# Nanobody variants against a halobacterial DUF7344 domain-containing protein

Target sequence: MVGTHELETVLDVCNHKHRRIVLATLADQEQPISINDLTNAIIKYNHHTPPTEAADETVTEVQISLHHLHLPKLAEAGFIRYDLERQVVESTPQLDREESDLSTILAMDSDLPTS

Starting nanobody, numbered sequentially along the chain: EVQLVESGGGVVQPGRSLRLSCAASGFTFSNRWMHWVRQAPGKGLEWIGNISALGVTDYNPSLKSLVTISRDDSTNTLYLQMNSLRAEDTAIYYCARRKNRLLSGGGYYFDYWGKGTLVTVSS

A model of the two together, with the target as the first chain:
């Protein structure tokens, strides 16, 4: 029952692999996830590298994109809440309400985390 | 060991308000979403609402105007404020914690919940 505007929002947030990994990581959780853990998830599932072996430059680039691009975009769309003081992210009730469209889109990407 | 202990129930007259408490121990309360559910006599469980670790609330639409959920992370306590109580609000009220969120299907798969506190709304 998602309207055209709401569907376009879901598609827009899902059009980047980092954002899909963030959403998949949060989808089954009822607790906040740290920025560090999200960075590690992106390195593992997008860069296919154990986080402990990632180059410092790669870690920094992922963290910068999370802080300045991806988390703000997800928060503006209403899917997450980002707490700068605690350096954590959690989903919002809107993520629950969009789950059927979201899970369908995320299922198309076999490289995402499963929790 | 995880423990959730509800309190504040009792017999109240219709139209009155009541605040329930849930004391939590055995886990990092401040990091967990917490839920209130209730069970009226002879009925199934009814989800009332939740509050996220960052304080965001979500409510059963049929109860949204009657309830407020809050938390105090410094005392590990979850609260349910109920207003304008009616006879149909008579139930055992439980606080609960889920391991995983289910976004479809509407199920409530709680891994820990308390023994409940009975609220009886009677004239």
């Amino acid at each position: 029952m998602v309207g055209t505007h709401e569907l376009e929002t879901v598609l827009d947030v899902c059009n980047h692999k980092h954002r899909r990994i963030v959403l998949a990581t949060l989808a089954d959780q009822e607790q906040p996830i740290s920025i560090n853990d999200l960075t590690n998830a992106i390195i593992k599932y997008n860069h296919h590298t154990p986080p402990t072996e990632a180059a410092d430059e790669t870690v920094t680039e992922v963290q910068i994109s999370l802080h300045h691009l991806h988390l703000p975009k997800l928060a503006e769309a209403g899917f997450i809440r980002y707490d700068l003081e605690r350096q954590v992210v959690e989903s919002t009730p809107q993520l629950d309400r969009e789950e059927s469209d979201l899970s369908t889109i995320l299922a198309m990407d076999s490289d995402l985390p499963t929790s | 060991e995880v423990q959730l202990v509800e309190s504040g129930g009792g017999v109240v007259q219709p139209g009155r308000s009541l605040r329930l408490s849930c004391a939590a121990s055995g886990f990092t309360f401040s990091n967990r979403w917490m839920h209130w559910v209730r069970q009226a006599p002879g009925k199934g469980l009814e989800w009332i609402g939740n509050i996220s670790a960052l304080g965001v609330t979500d409510y059963n639409p049929s109860l949204k105007s009657l309830v407020t959920i809050s938390r105090d992370d410094s005392t590990n306590t979850l609260y349910l404020q109920m207003n304008s109580l009616r006879a149909e609000d008579t139930a055992i009220y439980y606080c609960a914690r889920r391991k995983n969120r289910l976004l479809s299907g509407g199920g409530y798969y709680f891994d820990y919940w308390g023994k409940g506190t009975l609220v009886t709304v009677s004239s």

All structures and effects on binding were computed, not measured.

## CDR1 and the start of CDR3

The first variant combined N31L and H35D in CDR1 and came out behind the starting design in the prediction. Binder N31 had hydrogen-bonded to target R86, and binder H35 to target E30. The variant could not be placed reliably on the target. Leucine offers no side-chain hydrogen bond and aspartate would probably repel E30, so either replacement could have been responsible.

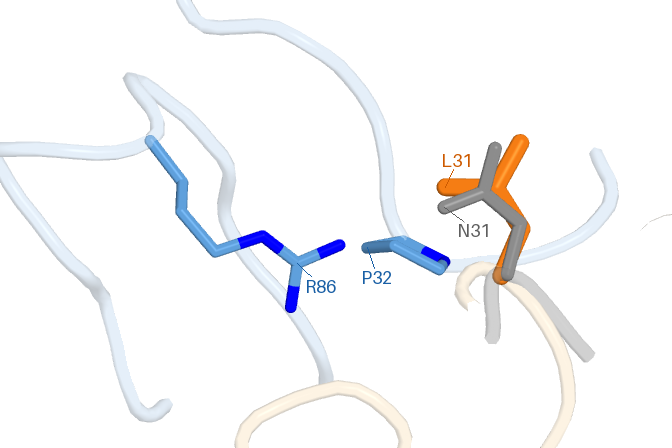
N31L is shown with target P32 and R86, with the old side chain in gray, the new one in orange and target residues in blue. In every panel, a dashed line is a polar contact in that particular model; some don't hold up in repeat predictions, and the text doesn't count them.

K99R, in CDR3, gave a predicted loss against the starting design, which remained the incumbent. The lysine had only grazed target D28, and the arginine variant had no dependable modelled position. So faint a contact did not explain the result.

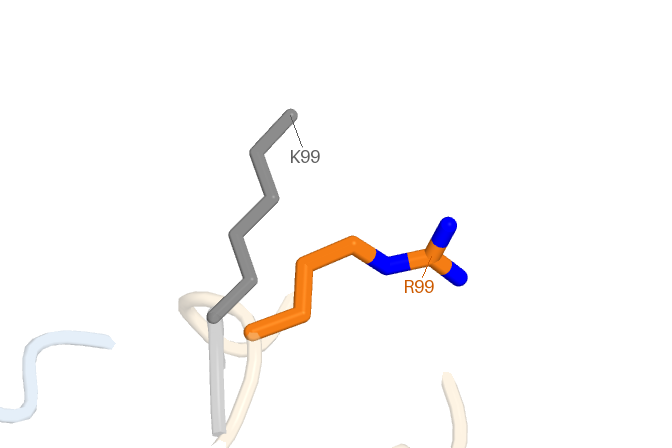
K99R is laid onto the earlier design's pose, with no target residue close enough to be drawn.

Pairing W33P with K99R also fell behind in the prediction. Binder W33 had rested against target E30, E90 and S91 and shared a main-chain hydrogen bond with E30; the variant yielded no trustworthy complex. Proline lacks both the aromatic surface and a backbone NH, a plausible cost, although K99R had already lost on its own.

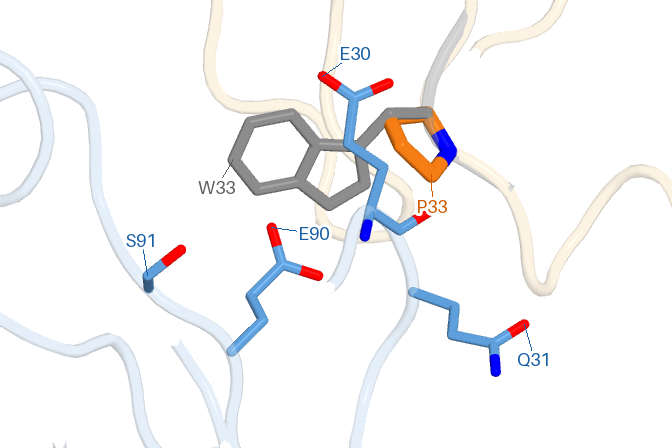
W33P is laid onto the earlier design's pose beside target E30, Q31, E90 and S91.

## Around target R81, E90 and Q31

V56Q, in CDR2, brought a predicted loss. The valine had leaned on R81 in a target strand, and the glutamine variant's placement was uncertain. A longer, neutral side chain may have given up that packing without offering the arginine a complementary charge.

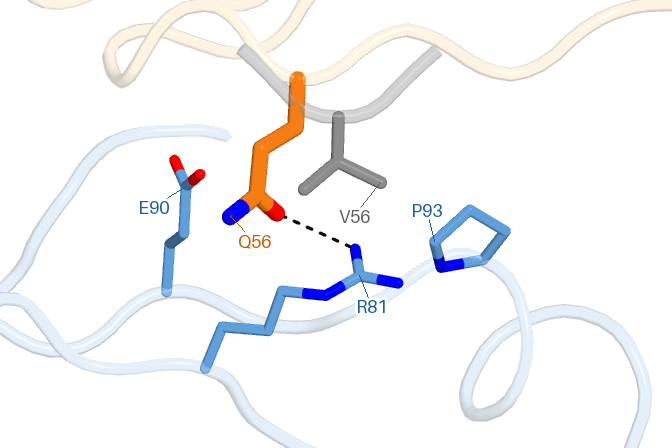
V56Q is shown with target R81, E90 and P93.

S52N together with V56Q came out behind in the prediction as well. Binder S52 had hydrogen-bonded to target E90, near the contact of binder V56 with target R81, but no reliable arrangement emerged for the variant. Asparagine may have been too bulky here, though its effect could not be separated from that of V56Q.

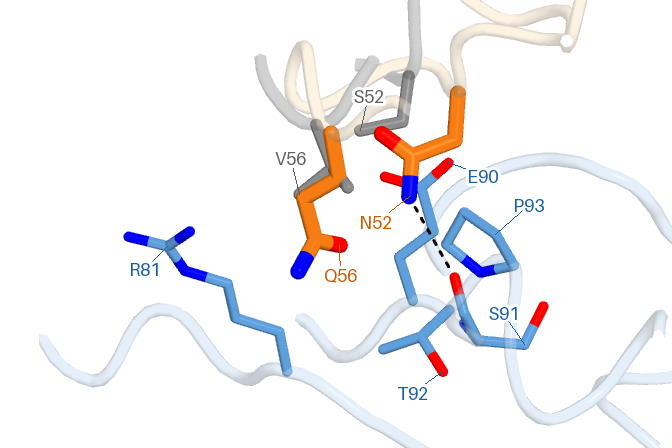
S52N and V56Q are shown with target R81 and E90 through P93.

R32H in CDR1 with S52T in CDR2 produced a predicted gain, and this variant became the incumbent. The histidine lay against target Q31 as the arginine had. The threonine kept the hydrogen bond to target E90 and added packing against target P93, plausibly through its extra methyl group. Binder W33 also reached P93, and binder L54 met target Y82. Neither replacement could be credited alone.

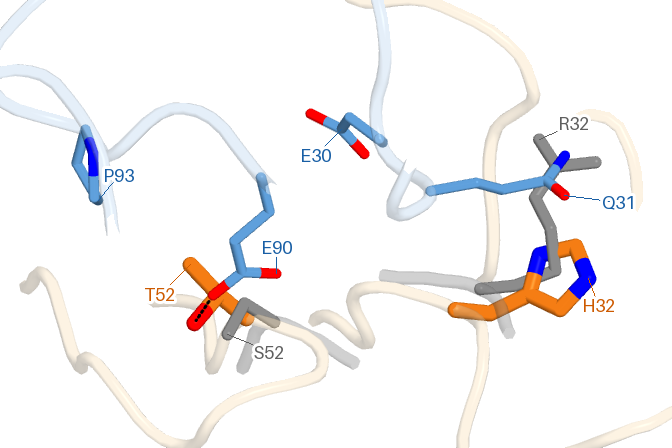
S52T and R32H are shown with target E30, Q31, E90 and P93.

## The target loops at D28 and R86

The combination of S30G and R101G finished behind the incumbent in the prediction. Binder position 30 hardly reached target R86 before or after. In CDR3, however, R101 had lain against target D28, E30 and D96, with hydrogen bonds to target S91 and the D28 and Q29 backbone, and a salt bridge to D96. Glycine only brushed the loop, and binder N100 lost its contact with D28. Removing the arginine was the likelier cause, though it was not tested alone.

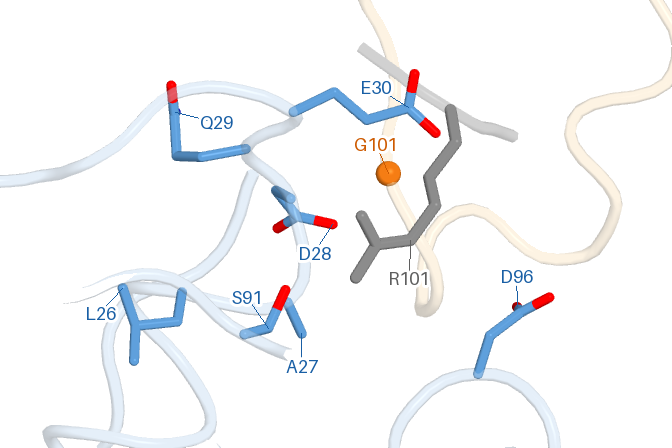
R101G is shown with target L26 through E30, S91 and D96.

S30E came out about level in the prediction and was not kept. The glutamate settled against target R86, which the serine had scarcely reached, but formed no salt bridge. Extra contact at this edge seemed to be worth little.

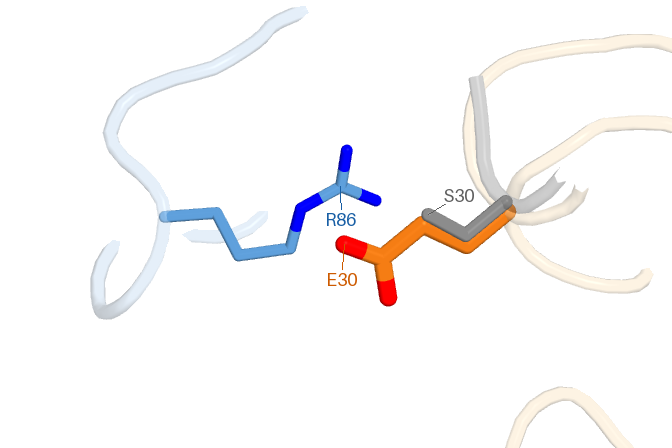
S30E is shown with target R86.

## CDR2 and the target strands

T52A came out ahead in the prediction and was carried forward. The threonine's hydrogen bond to target E90 and packing against target P93 gave way to a glancing contact with E90. Binder W33 also lost P93, and binder D58 its salt bridge to target R97, while binder K99 gained a main-chain hydrogen bond with target E30. The contacts did not readily explain the gain; a smaller side chain may have let the neighboring loops sit more comfortably.

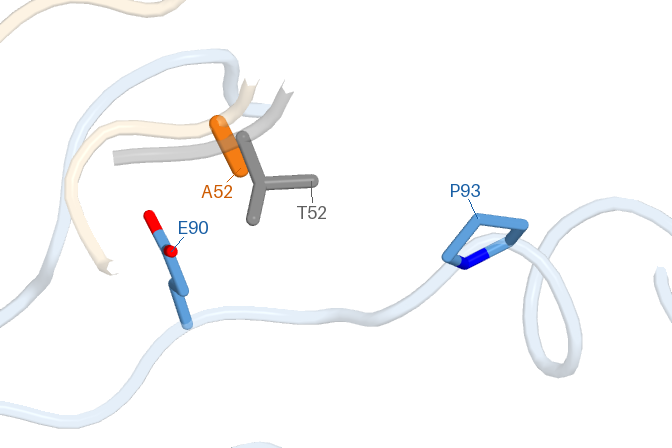
T52A is shown with target E90 and P93.

V56D gave a predicted gain and joined the incumbent. The aspartate preserved the valine's packing against target R81 and P93 and added a salt bridge to R81. Binder W33 picked up target E90 and P93, and binder A52 reached P93, although backbone hydrogen bonds from binder L54 to R81 and from binder K99 to target E30 disappeared. Since neutral glutamine had lost here in an earlier background, the negative charge probably mattered more than polarity alone.

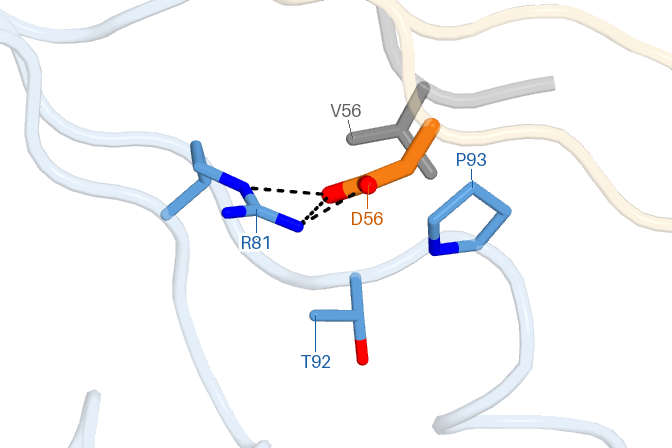
V56D is shown with target R81, T92 and P93.

L54I caused a large predicted loss. The leucine had nestled among target R81, D83, V88 and E90, with its backbone hydrogen-bonded to E90, whereas the isoleucine variant could not be positioned with any certainty. These side chains are equal in size, which suggested that branching next to the backbone fitted the strand surface poorly.

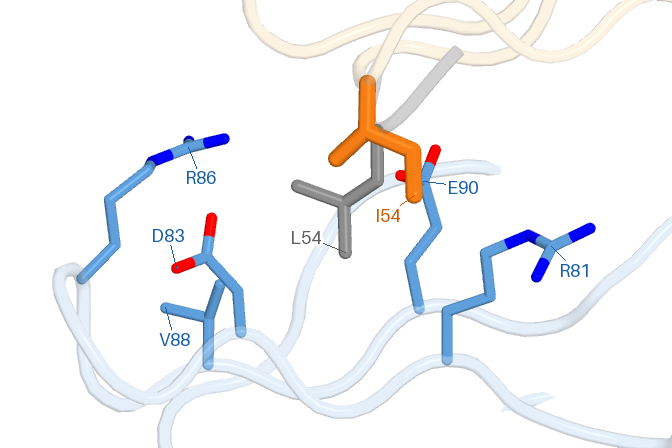
L54I is shown with target R81, D83, R86, V88 and E90.

## Target R86 and E90

With N31D, the prediction was essentially unchanged and the incumbent stayed. The hydrogen bond to target R86 became a salt bridge, while binder R101 lost its packing against target D28. The changes may have offset each other, or a charge pair on this loop may have added little over the neutral bond.

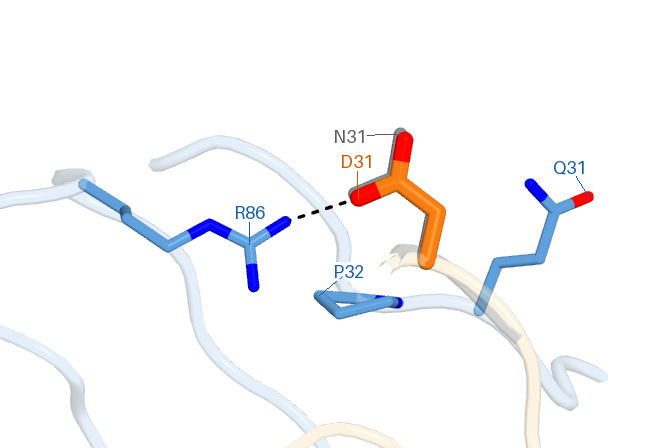
N31D is shown with target Q31, P32 and R86.

A52T, which restored the threonine, came out far behind in the prediction. It kept the alanine's contact with target P93 and regained the hydrogen bond to target E90, but binder D56 now sat close to the like-charged E90. Binder W33 lost its packing against E90, and binder T57 and D58 lost their contacts with target Q94. Alanine had now beaten threonine in both backgrounds, and repulsion involving D56 may have widened the gap.

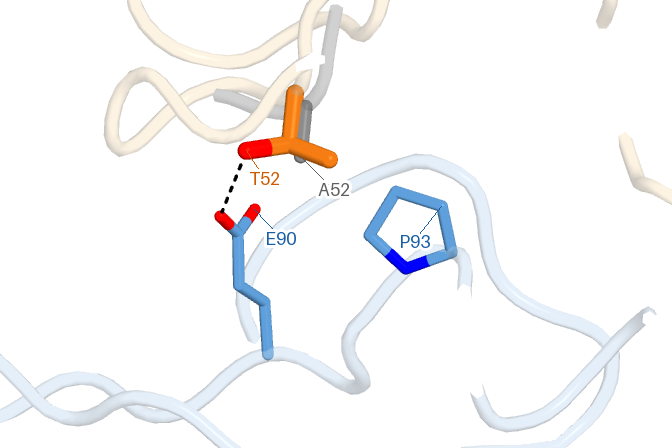
A52T is shown with target E90 and P93.

## Target E30 and the strand surface

K99N yielded a predicted gain and was retained. The lysine had made only marginal contact with target E30, whereas the asparagine formed a main-chain hydrogen bond with it. That bond had appeared earlier with lysine, so asparagine probably helped by favoring a suitable CDR3 shape. The earlier loss with arginine likewise suggested that a long, positive side chain was not what this position needed.

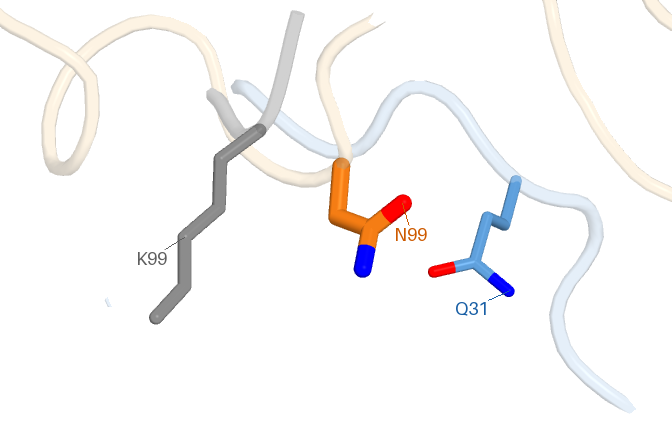
K99N is shown with target Q31.

H35R fell far behind the new incumbent in the prediction. The histidine had hydrogen-bonded to target E30, and no credible complex was obtained with arginine. Although its charge complements glutamate, arginine was perhaps too long for this spot at the end of CDR1.

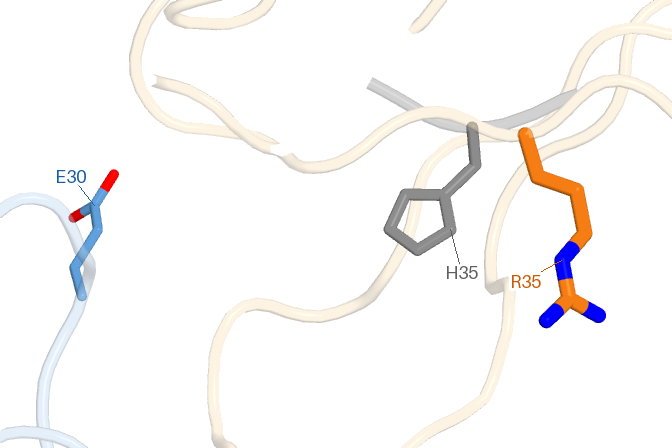
H35R is shown with target E30.

L54I, now in the background carrying N99, again brought a large predicted loss. The leucine had contacted target R81, Y82, D83 and E90 and kept its backbone hydrogen bond to E90, while the variant's placement was once more unresolved. The repeat strengthened the inference that side-chain shape mattered here beyond hydrophobicity.

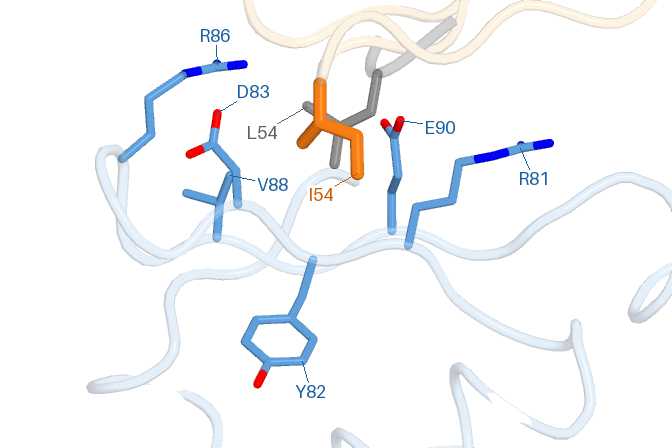
L54I is shown with target R81, Y82, D83, R86, V88 and E90.

## The whole interface

The best design carried R32H, S52A, V56D and K99N. It came out far ahead of the starting design in the prediction, with a confidently modelled interface.

Final sequence: EVQLVESGGGVVQPGRSLRLSCAASGFTFSNHWMHWVRQAPGKGLEWIGNIAALGDTDYNPSLKSLVTISRDDSTNTLYLQMNSLRAEDTAIYYCARRNNRLLSGGGYYFDYWGKGTLVTVSS

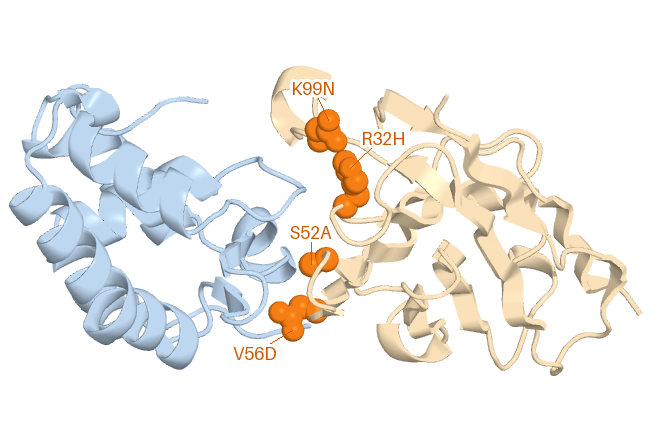
The final complex is shown with the target in pale blue, the binder in pale orange and the side chains that differ from the start as orange spheres.

The predictions favored a binder that held both the target's loop around E30 and its surface from R81 to R97. Target E30 was met by the aromatic ring and backbone of binder W33, a hydrogen bond from binder H35, a salt bridge from binder R98 and the backbone of binder N99. Beside it, binder H32 lay against target Q31, and binder R101 formed a salt bridge with target D28.

In the binder's CDR2, the predictions favored a small alanine at 52, leucine at 54 and an acidic residue at 56 facing target R81, while binder D58 paired with target R97. Adding negative charge at binder 30 or 31, near target R86, made little predicted difference.

The binder replacements to avoid, by these predictions, were isoleucine at 54, arginine at 35 or 99, glutamine at 56, and threonine at 52, especially alongside D56. Leucine at 31, proline at 33, aspartate at 35, asparagine at 52 and glycine at 30 or 101 appeared only in losing pairs, so the case against each was less certain.